# Tuning a minibinder against ribosomal silencing factor RsfS

A tryptophan on a strand of RsfS, the ribosomal silencing factor from Thermodesulfobacteriota, marks a site where hydrophobic side chains lie among acidic ones. A 65-residue minibinder faces this site with two helices. All structures and mutation effects described here come from computation rather than measurement.

Target sequence: MESKVLAEIILKLLEDKKAENIVLIDVKDKVDYADYFIICSTHSTKHTQGLSDYILFELEKIGIKPLGIEGAELGQWIILDFDSVIVHLFYEPIRQVYALEDLWMDFPLPRKQAQEPYLLDTQEEF

Starting binder: GEEEEEEEVEEILIAYLKHLFRKLVRMIKKAVEEDGEIDEETMERIIKLLKKILKVIFRIIKLNQ

Co-folded model of the target and the binder:
């Protein structure tokens, strides 16, 4: 299956499950280990895990399995590696915590709003 | 508390590190399979990914200081 077709399928699955801030990035000229990144945000770690499970379930129906899955246990940042397409599922507050975006993006990513350090403050204050 | 959140951040960084290493191995395997060797352009891409891996490792080390 062509990488763009796979990316479009994944975008639709993310919309079906109400992922937020969905971004598709063509990275063919930027990195050598993938053609596309798909990045999105979620409202909770359970939502992140649910998106991951849904994508994996639907893609398996058409014979597509990931090369690797990272971060599913915590659900704060889940990486689904479909070889040519890499899916980054973020619990939104974690994106700003510890400058994680500096680690994974060699190019600017659109962000509309600043986020407070959700993990550190919210868990203690609630 | 704060200790739990630092442990969660470390776990996140280790997960990302595992992902990057998988892509590095994949990149090297593809180069060997297609060309039988690693040309200069591919070597530059490998080095770039290695630098990112080292950045993540260094961040984990600083987190534990």

Each variant is made from the current lead, the best design so far, and compared with it.

## 1. E11L and K52F

With E11L and K52F, predicted binding is essentially unchanged, so the starting design stays. On helix 1, binder Leu11 rests against target Leu74 as the glutamate did. On helix 2, Phe52 meets target Leu103 and Trp104, which the lysine only grazed. Binder Tyr16 loses its contact with Leu103, perhaps cancelling the gain.

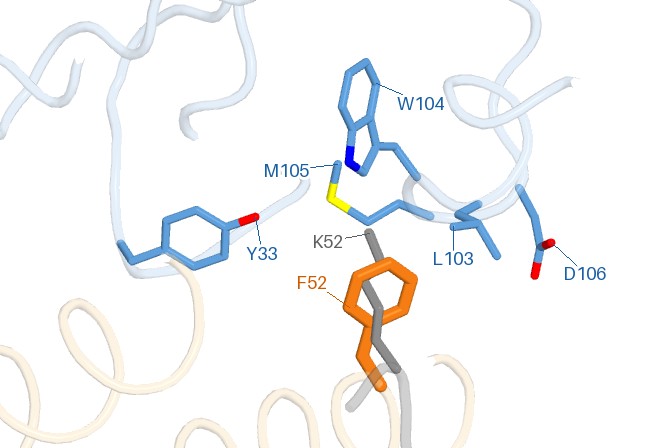
K52F, with the old side chain gray, the new one orange, and target residues including Leu103 and Trp104 blue. Throughout, dashed lines are the polar contacts of just the one model drawn; the text counts only contacts that most of the models share.

## 2. R22E and R26K

The pair R22E and R26K is predicted to be highly deleterious. In the current lead, these helix 1 arginines form salt bridges with target Glu70 and Asp83, respectively. The variant cannot be placed reliably on the target. Repulsion between binder Glu22 and target Glu70 is a plausible cause, though neither mutation is isolated.

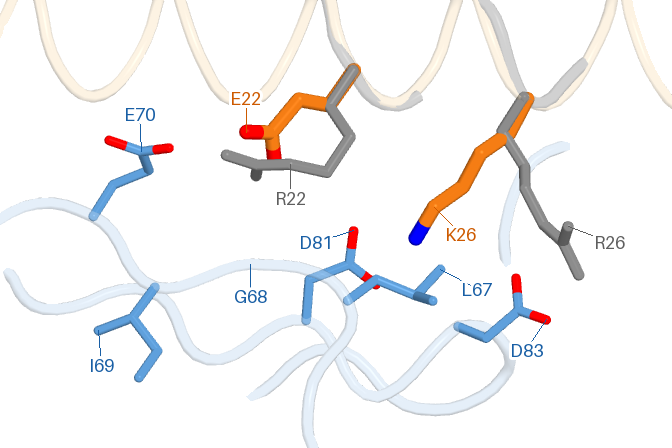
R22E and R26K laid onto the earlier design's pose, near target Leu67, Glu70 and Asp83.

## 3. R45K and K48R

Computed binding goes up with R45K and K48R, and this variant becomes the current lead. The salt bridge to target loop residue Asp32 moves along helix 2, from position 45 to the previously unengaged position 48, while Lys45 still lies against Asp32. Engaging the aspartate from successive helical turns may explain the gain.

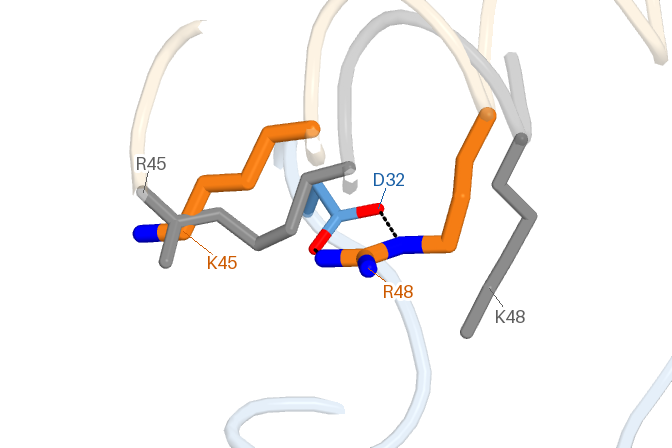
R45K and K48R beside target Asp32.

## 4. R26H and R48H

Together, R26H and R48H are expected to reduce affinity. Both binder positions trade a salt bridge for a hydrogen bond, His26 with target Asp83 and His48 with target Asp32. Histidine is mostly uncharged, so giving up two positive charges at once may weaken attraction to these acidic loops.

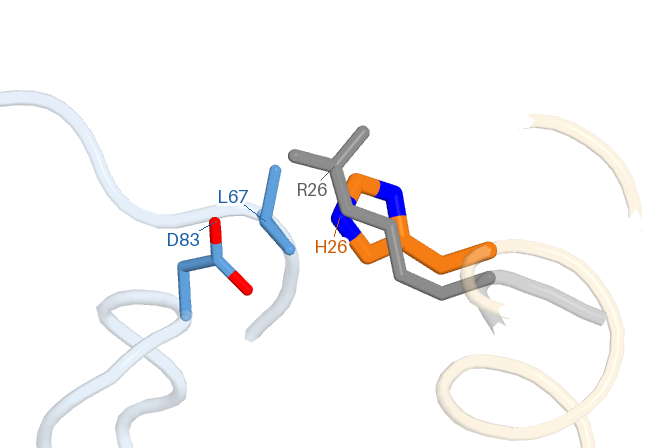
R26H with target Leu67 and Asp83.

## 5. I12V and H19R

Predicted binding is greatly reduced by I12V and H19R. In the current lead's helix 1, Ile12 touches target Gln76 and Trp77, while His19 nestles against the target's strand residues Ile79, Asp81 and Ile86. No dependable binding mode emerges for the variant. Arginine may fit poorly in the histidine's place, and valine may cover Trp77 less well.

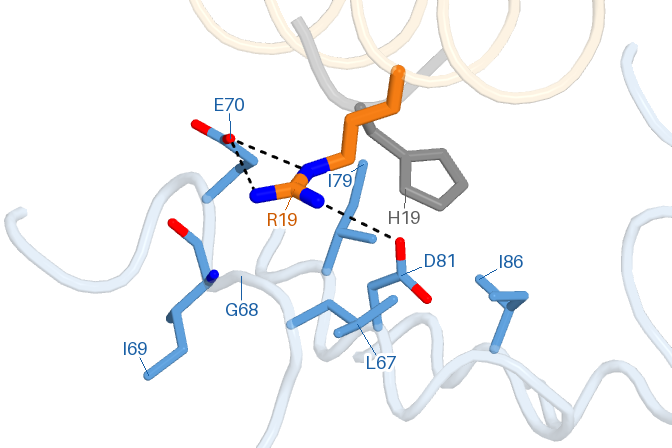
H19R among target Glu70, Ile79, Asp81 and Ile86.

## 6. V9I and Y16F

V9I with Y16F is predicted to be neutral and is not carried forward. Binder Ile9 keeps the contact with target Tyr98. Binder Phe16 retains the tyrosine's packing against target Trp77, Ile79, Leu103 and Trp104 but loses its hydrogen bond to the Leu103 backbone, suggesting that the hydroxyl is dispensable.

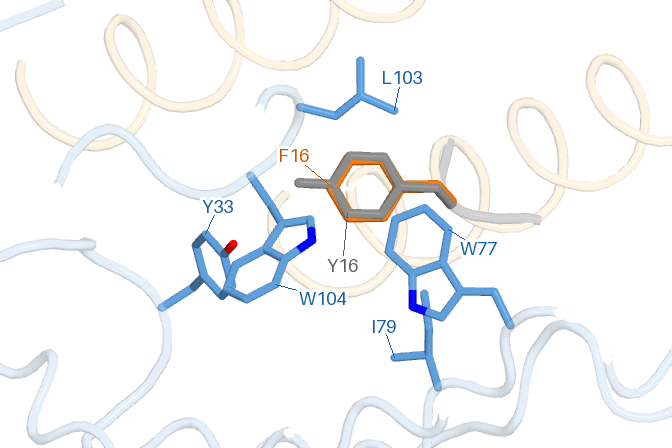
Y16F with target Trp77, Ile79, Leu103 and Trp104.

## 7. H19E and K55R

Combining H19E with K55R sends computed binding sharply down. The current lead sets His19 against the target's strands and hydrogen-bonds Lys55, on helix 2, to the backbone of target Asp102. The variant's placement is uncertain. An acid beside target Asp81 seems a likelier cause than the conservative change to arginine.

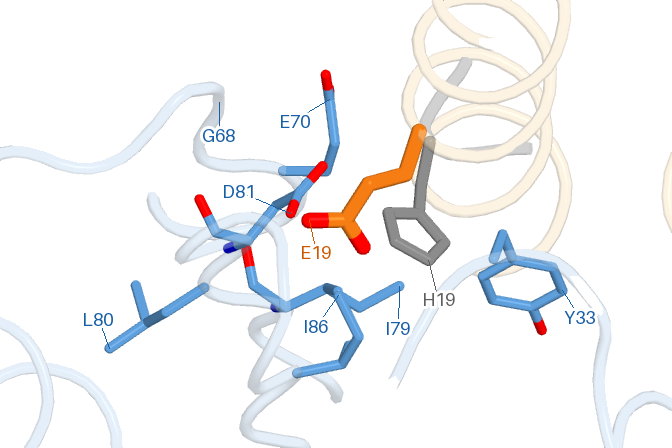
H19E overlaid on the earlier design's pose, near target Ile79, Asp81 and Ile86.

## 8. K23E and R26Q

The mutations K23E and R26Q are predicted to be severely damaging. On helix 1 of the current lead, Lys23 pairs with target Asp81 and Asp83, and Arg26 also pairs with Asp83. The variant yields no trustworthy complex, probably because it removes two positive charges and points a negative one at these aspartates.

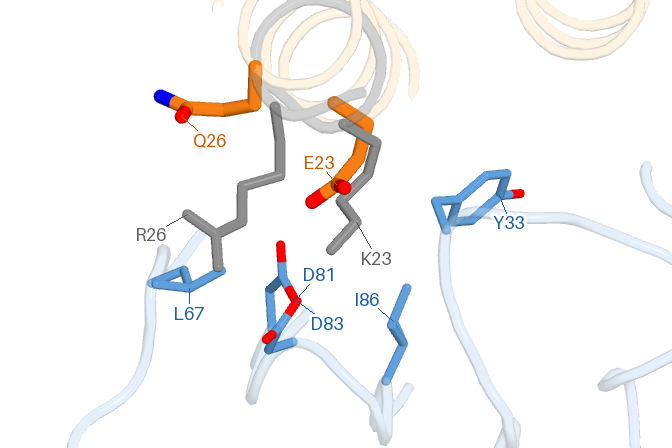
K23E and R26Q with target Tyr33, Asp81 and Asp83.

## 9. I12F and K45G

With I12F and K45G, predicted binding is reduced. Binder Phe12 additionally reaches target Ile94, and binder Lys55 gains a salt bridge to target Asp106. However, Gly45 all but releases target Asp32, and binder Glu11 and Tyr16 lose target Leu74 and Ile79, respectively. The bulky ring may shift helix 1, while glycine may loosen helix 2.

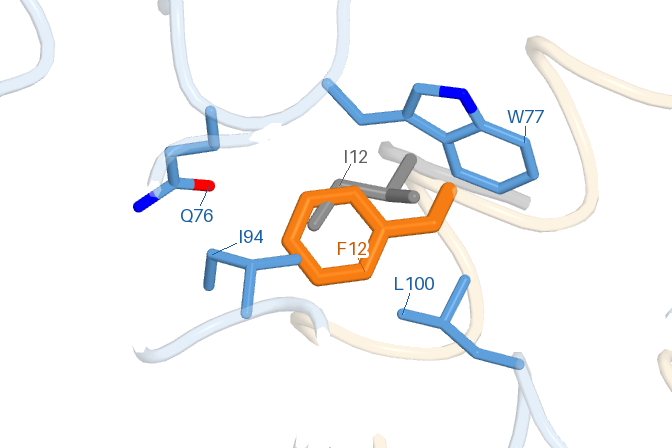
I12F near target Gln76, Trp77, Ile94 and Leu100.

## 10. E8S and R26W

E8S plus R26W is expected to reduce affinity. Binder Ser8 preserves the hydrogen bond to target Gln76. Binder Trp26 hydrogen-bonds to target Asp83 in place of the salt bridge and no longer leans on target Leu67. The large indole may be unable to satisfy both neighbours.

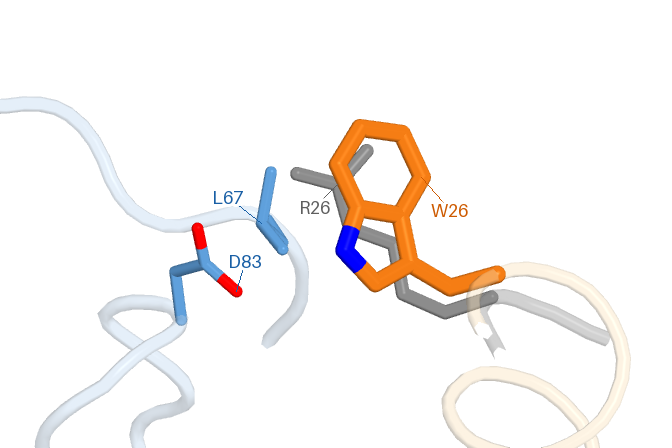
R26W beside target Leu67 and Asp83.

## 11. E5D and K52E

The changes E5D and K52E are predicted to be tolerated, without displacing the current lead. Binder position 5 gives up only a marginal contact with target Tyr98. At position 52, a salt bridge to target Asp106 becomes a meeting of like charges. A new hydrogen bond from binder Tyr16 to target Trp104 may compensate, or the bridge may contribute little.

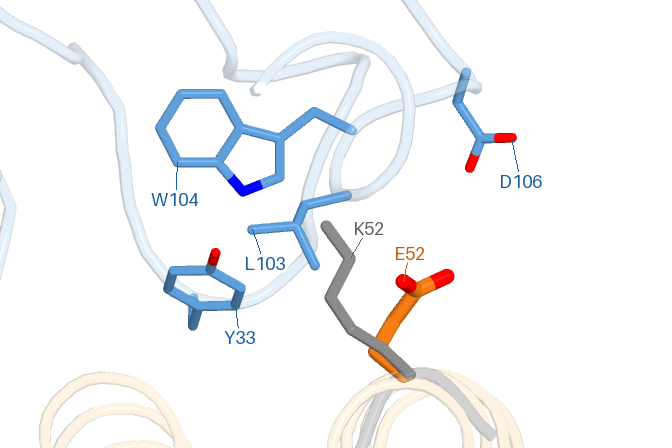
K52E near target Leu103, Trp104 and Asp106.

## 12. E8A and H19R

Computed binding drops steeply with E8A and H19R, and no reliable arrangement is found. Alanine cannot reproduce binder Glu8's hydrogen bond to target Gln76. Still, H19R is shared with variant 5, which points to disturbed packing on the target's strands, even though arginine's charge complements target Asp81.

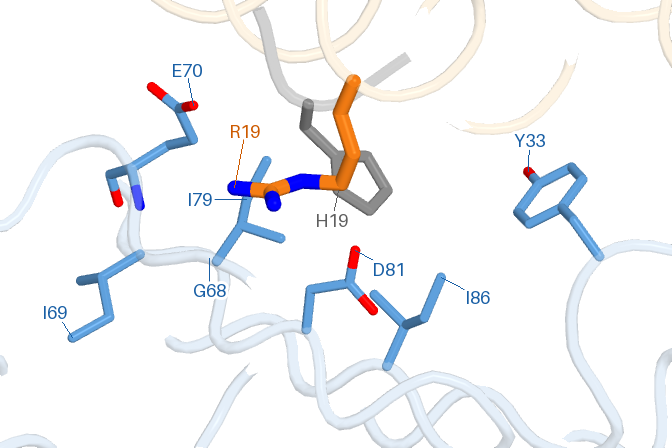
H19R with target Tyr33, Ile79, Asp81 and Ile86.

## 13. Y16F and R22W

Pairing Y16F with R22W is predicted to be strongly deleterious. Binder Phe16 keeps its hydrophobic partners, as in the neutral variant 6, so suspicion falls on position 22. There, arginine lay across target Leu67 and Gly68 and paired with Glu70, whereas tryptophan merely brushes Leu67.

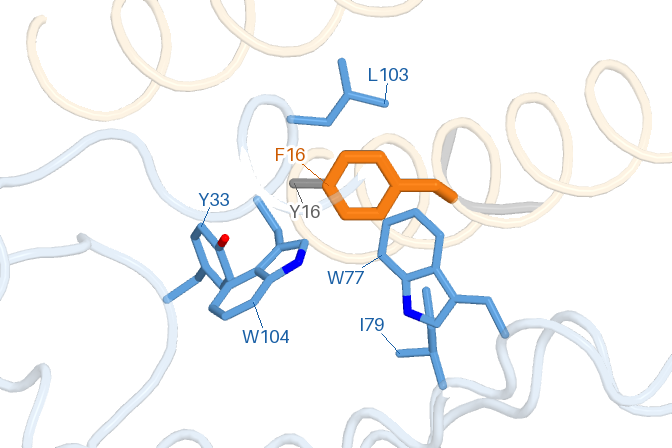
Y16F among target Tyr33, Trp77, Leu103 and Trp104.

## 14. L13K and R48P

L13K and R48P leave predicted binding about the same and are not kept. Binder Leu13 scarcely reached the target, but Lys13 contacts target Tyr98 and forms salt bridges with Glu101 and Asp102. Binder Lys18 also gains a bridge to target Glu70. Pro48 loses the bridge to target Asp32 and may distort helix 2, so gains and losses could be balancing.

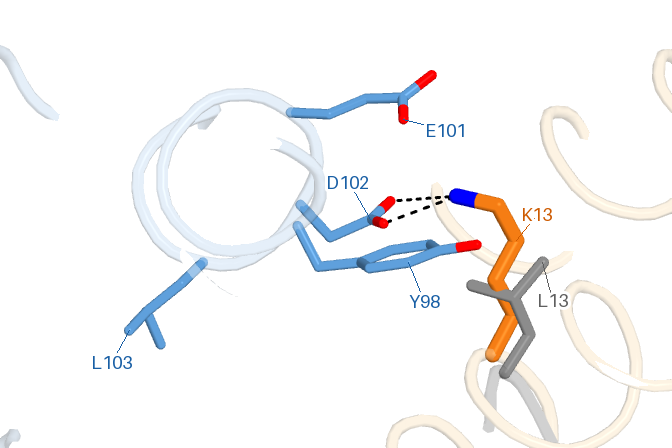
L13K with target Tyr98, Glu101, Asp102 and Leu103.

## 15. E8Y and Y16I

The combination of E8Y and Y16I is predicted to be neutral, so the current lead stays. Binder Tyr8 replaces a hydrogen bond to target Gln76 with packing against Leu74 and Gln76. Binder Ile16 retains only target Trp77 from the tyrosine's broad footprint. Either the new packing compensates, or position 16 matters less than its contacts suggest.

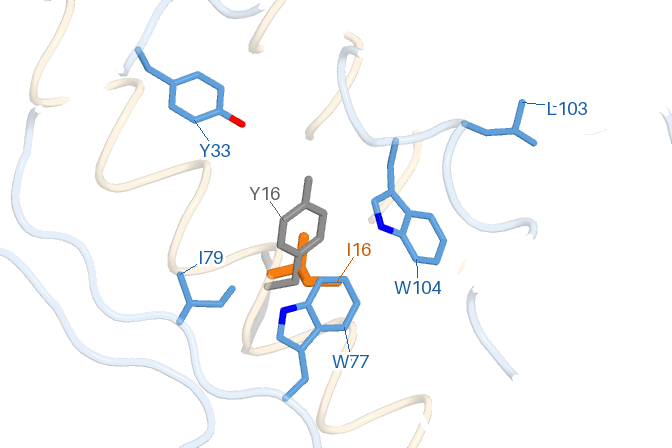
Y16I near target Trp77, Ile79, Leu103 and Trp104.

## 16. I12L and K18R

Together, I12L and K18R are expected to enhance affinity, and both enter the current lead. Binder Leu12 keeps target Trp77 and exchanges Gln76 for Tyr98, while Arg18 adds a salt bridge to its contact with target Glu70. Binder Glu8 also gains a hydrogen bond to Tyr98, and Leu13 settles against target Leu103. Better shape matching and charge pairing may both help.

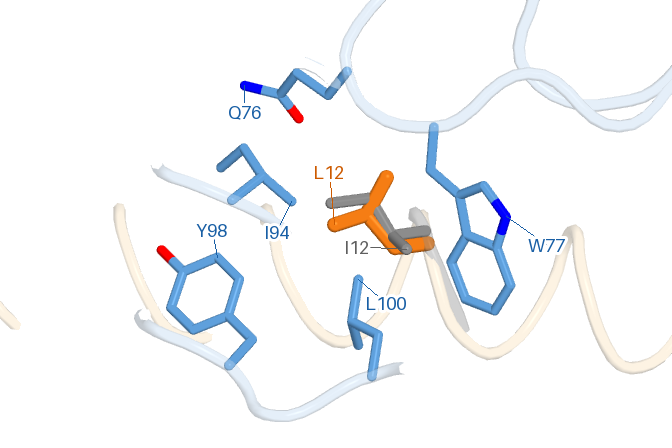
I12L with target Gln76, Trp77, Tyr98 and Leu100.

## 17. H19I and L20V

With H19I and L20V, predicted binding is greatly reduced, and the binder's position becomes uncertain. Binder Leu20 only skimmed target Tyr33, so losing His19 is the likelier cause. Isoleucine could suit target Ile79 and Ile86, but it lacks histidine's flat shape and offers nothing polar to Asp81.

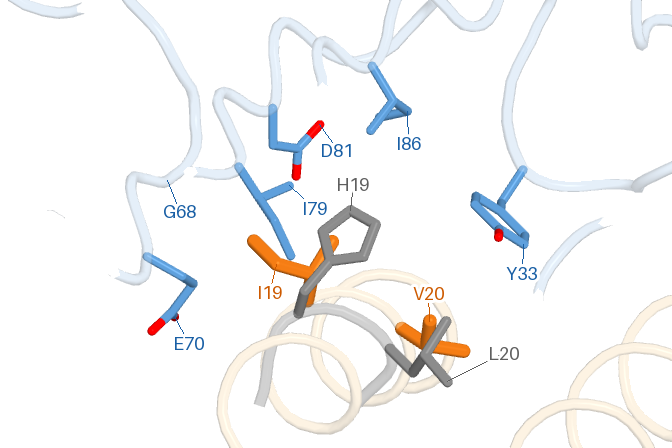
H19I and L20V near target Tyr33, Ile79, Asp81 and Ile86.

## 18. V9L and R26H

V9L with R26H is predicted to be beneficial and becomes the current lead. Binder Leu9 stays on target Tyr98, which gains a backbone hydrogen bond from binder Glu5. His26 keeps target Leu67 and swaps the Asp83 salt bridge for a hydrogen bond. Since R26H also appears in the poorer variant 4, a better fit around Tyr98 may be responsible, although the backgrounds differ.

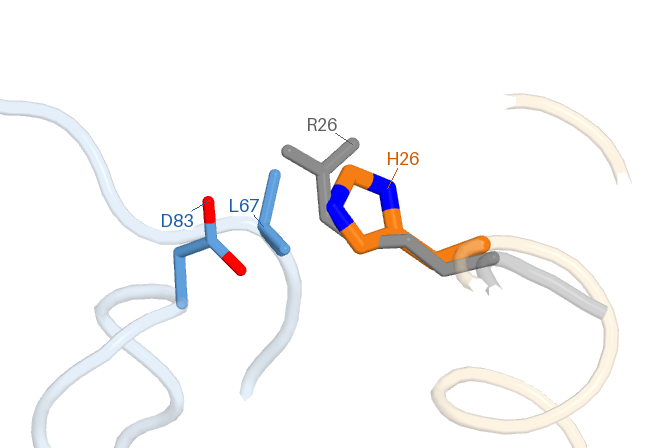
R26H next to target Leu67 and Asp83.

## 19. K23M and K52A

Computed binding goes far down with K23M and K52A, leaving no convincing placement. Methionine cannot replace binder Lys23's salt bridges to target Asp81 and Asp83, or its hydrogen bonds to the Tyr33 and Asp83 backbones. Binder Lys52 engaged target Leu103 and Asp106, but that position tolerated charge reversal in variant 11, making Lys23 the more probable loss.

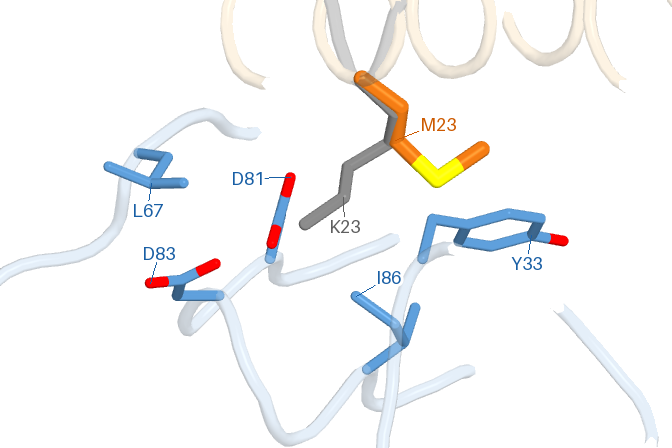
K23M laid onto the earlier design's pose, beside target Tyr33, Asp81 and Asp83.

## The final design

Variant 18 is the overall best. It carries V9L, I12L, K18R, R26H, R45K and K48R. Its predicted binding is greatly improved over the start, and its interface is modelled with confidence.

Final sequence: GEEEEEEELEELLIAYLRHLFRKLVHMIKKAVEEDGEIDEETMEKIIRLLKKILKVIFRIIKLNQ

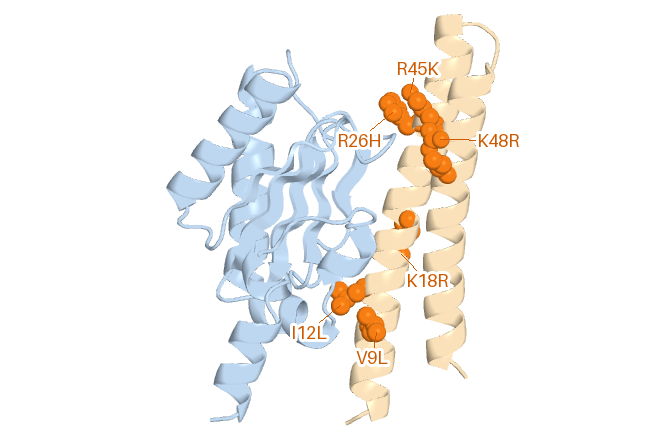
The whole final complex, with the target pale blue, the binder pale orange and side chains that differ from the start as orange spheres.

## What this target wants from a binder

The predictions favor an interface built on binder His19, Arg22 and Lys23 in helix 1. These supply a compact polar ring against target Ile79, Asp81 and Ile86, a positive charge for Glu70, and another for Asp81 and Asp83. Every variant altering one of them loses much predicted affinity, though always alongside a second mutation.

Around this core, the favored design sets binder Leu9 against target Tyr98, Leu12 against target Trp77 and Tyr98, and Arg18 against target Glu70. Helix 2 offers Lys45 and Arg48 to target Asp32. Binder position 26 appears suited to histidine or arginine, which reach both target Leu67 and Asp83. Position 16 accepts other hydrophobic side chains, and position 52 seems permissive.

The predictions argue against replacing binder His19, putting acidic or uncharged residues at 22 or 23, and, less firmly, adding bulky aromatics at 12 or 26 or glycine at 45.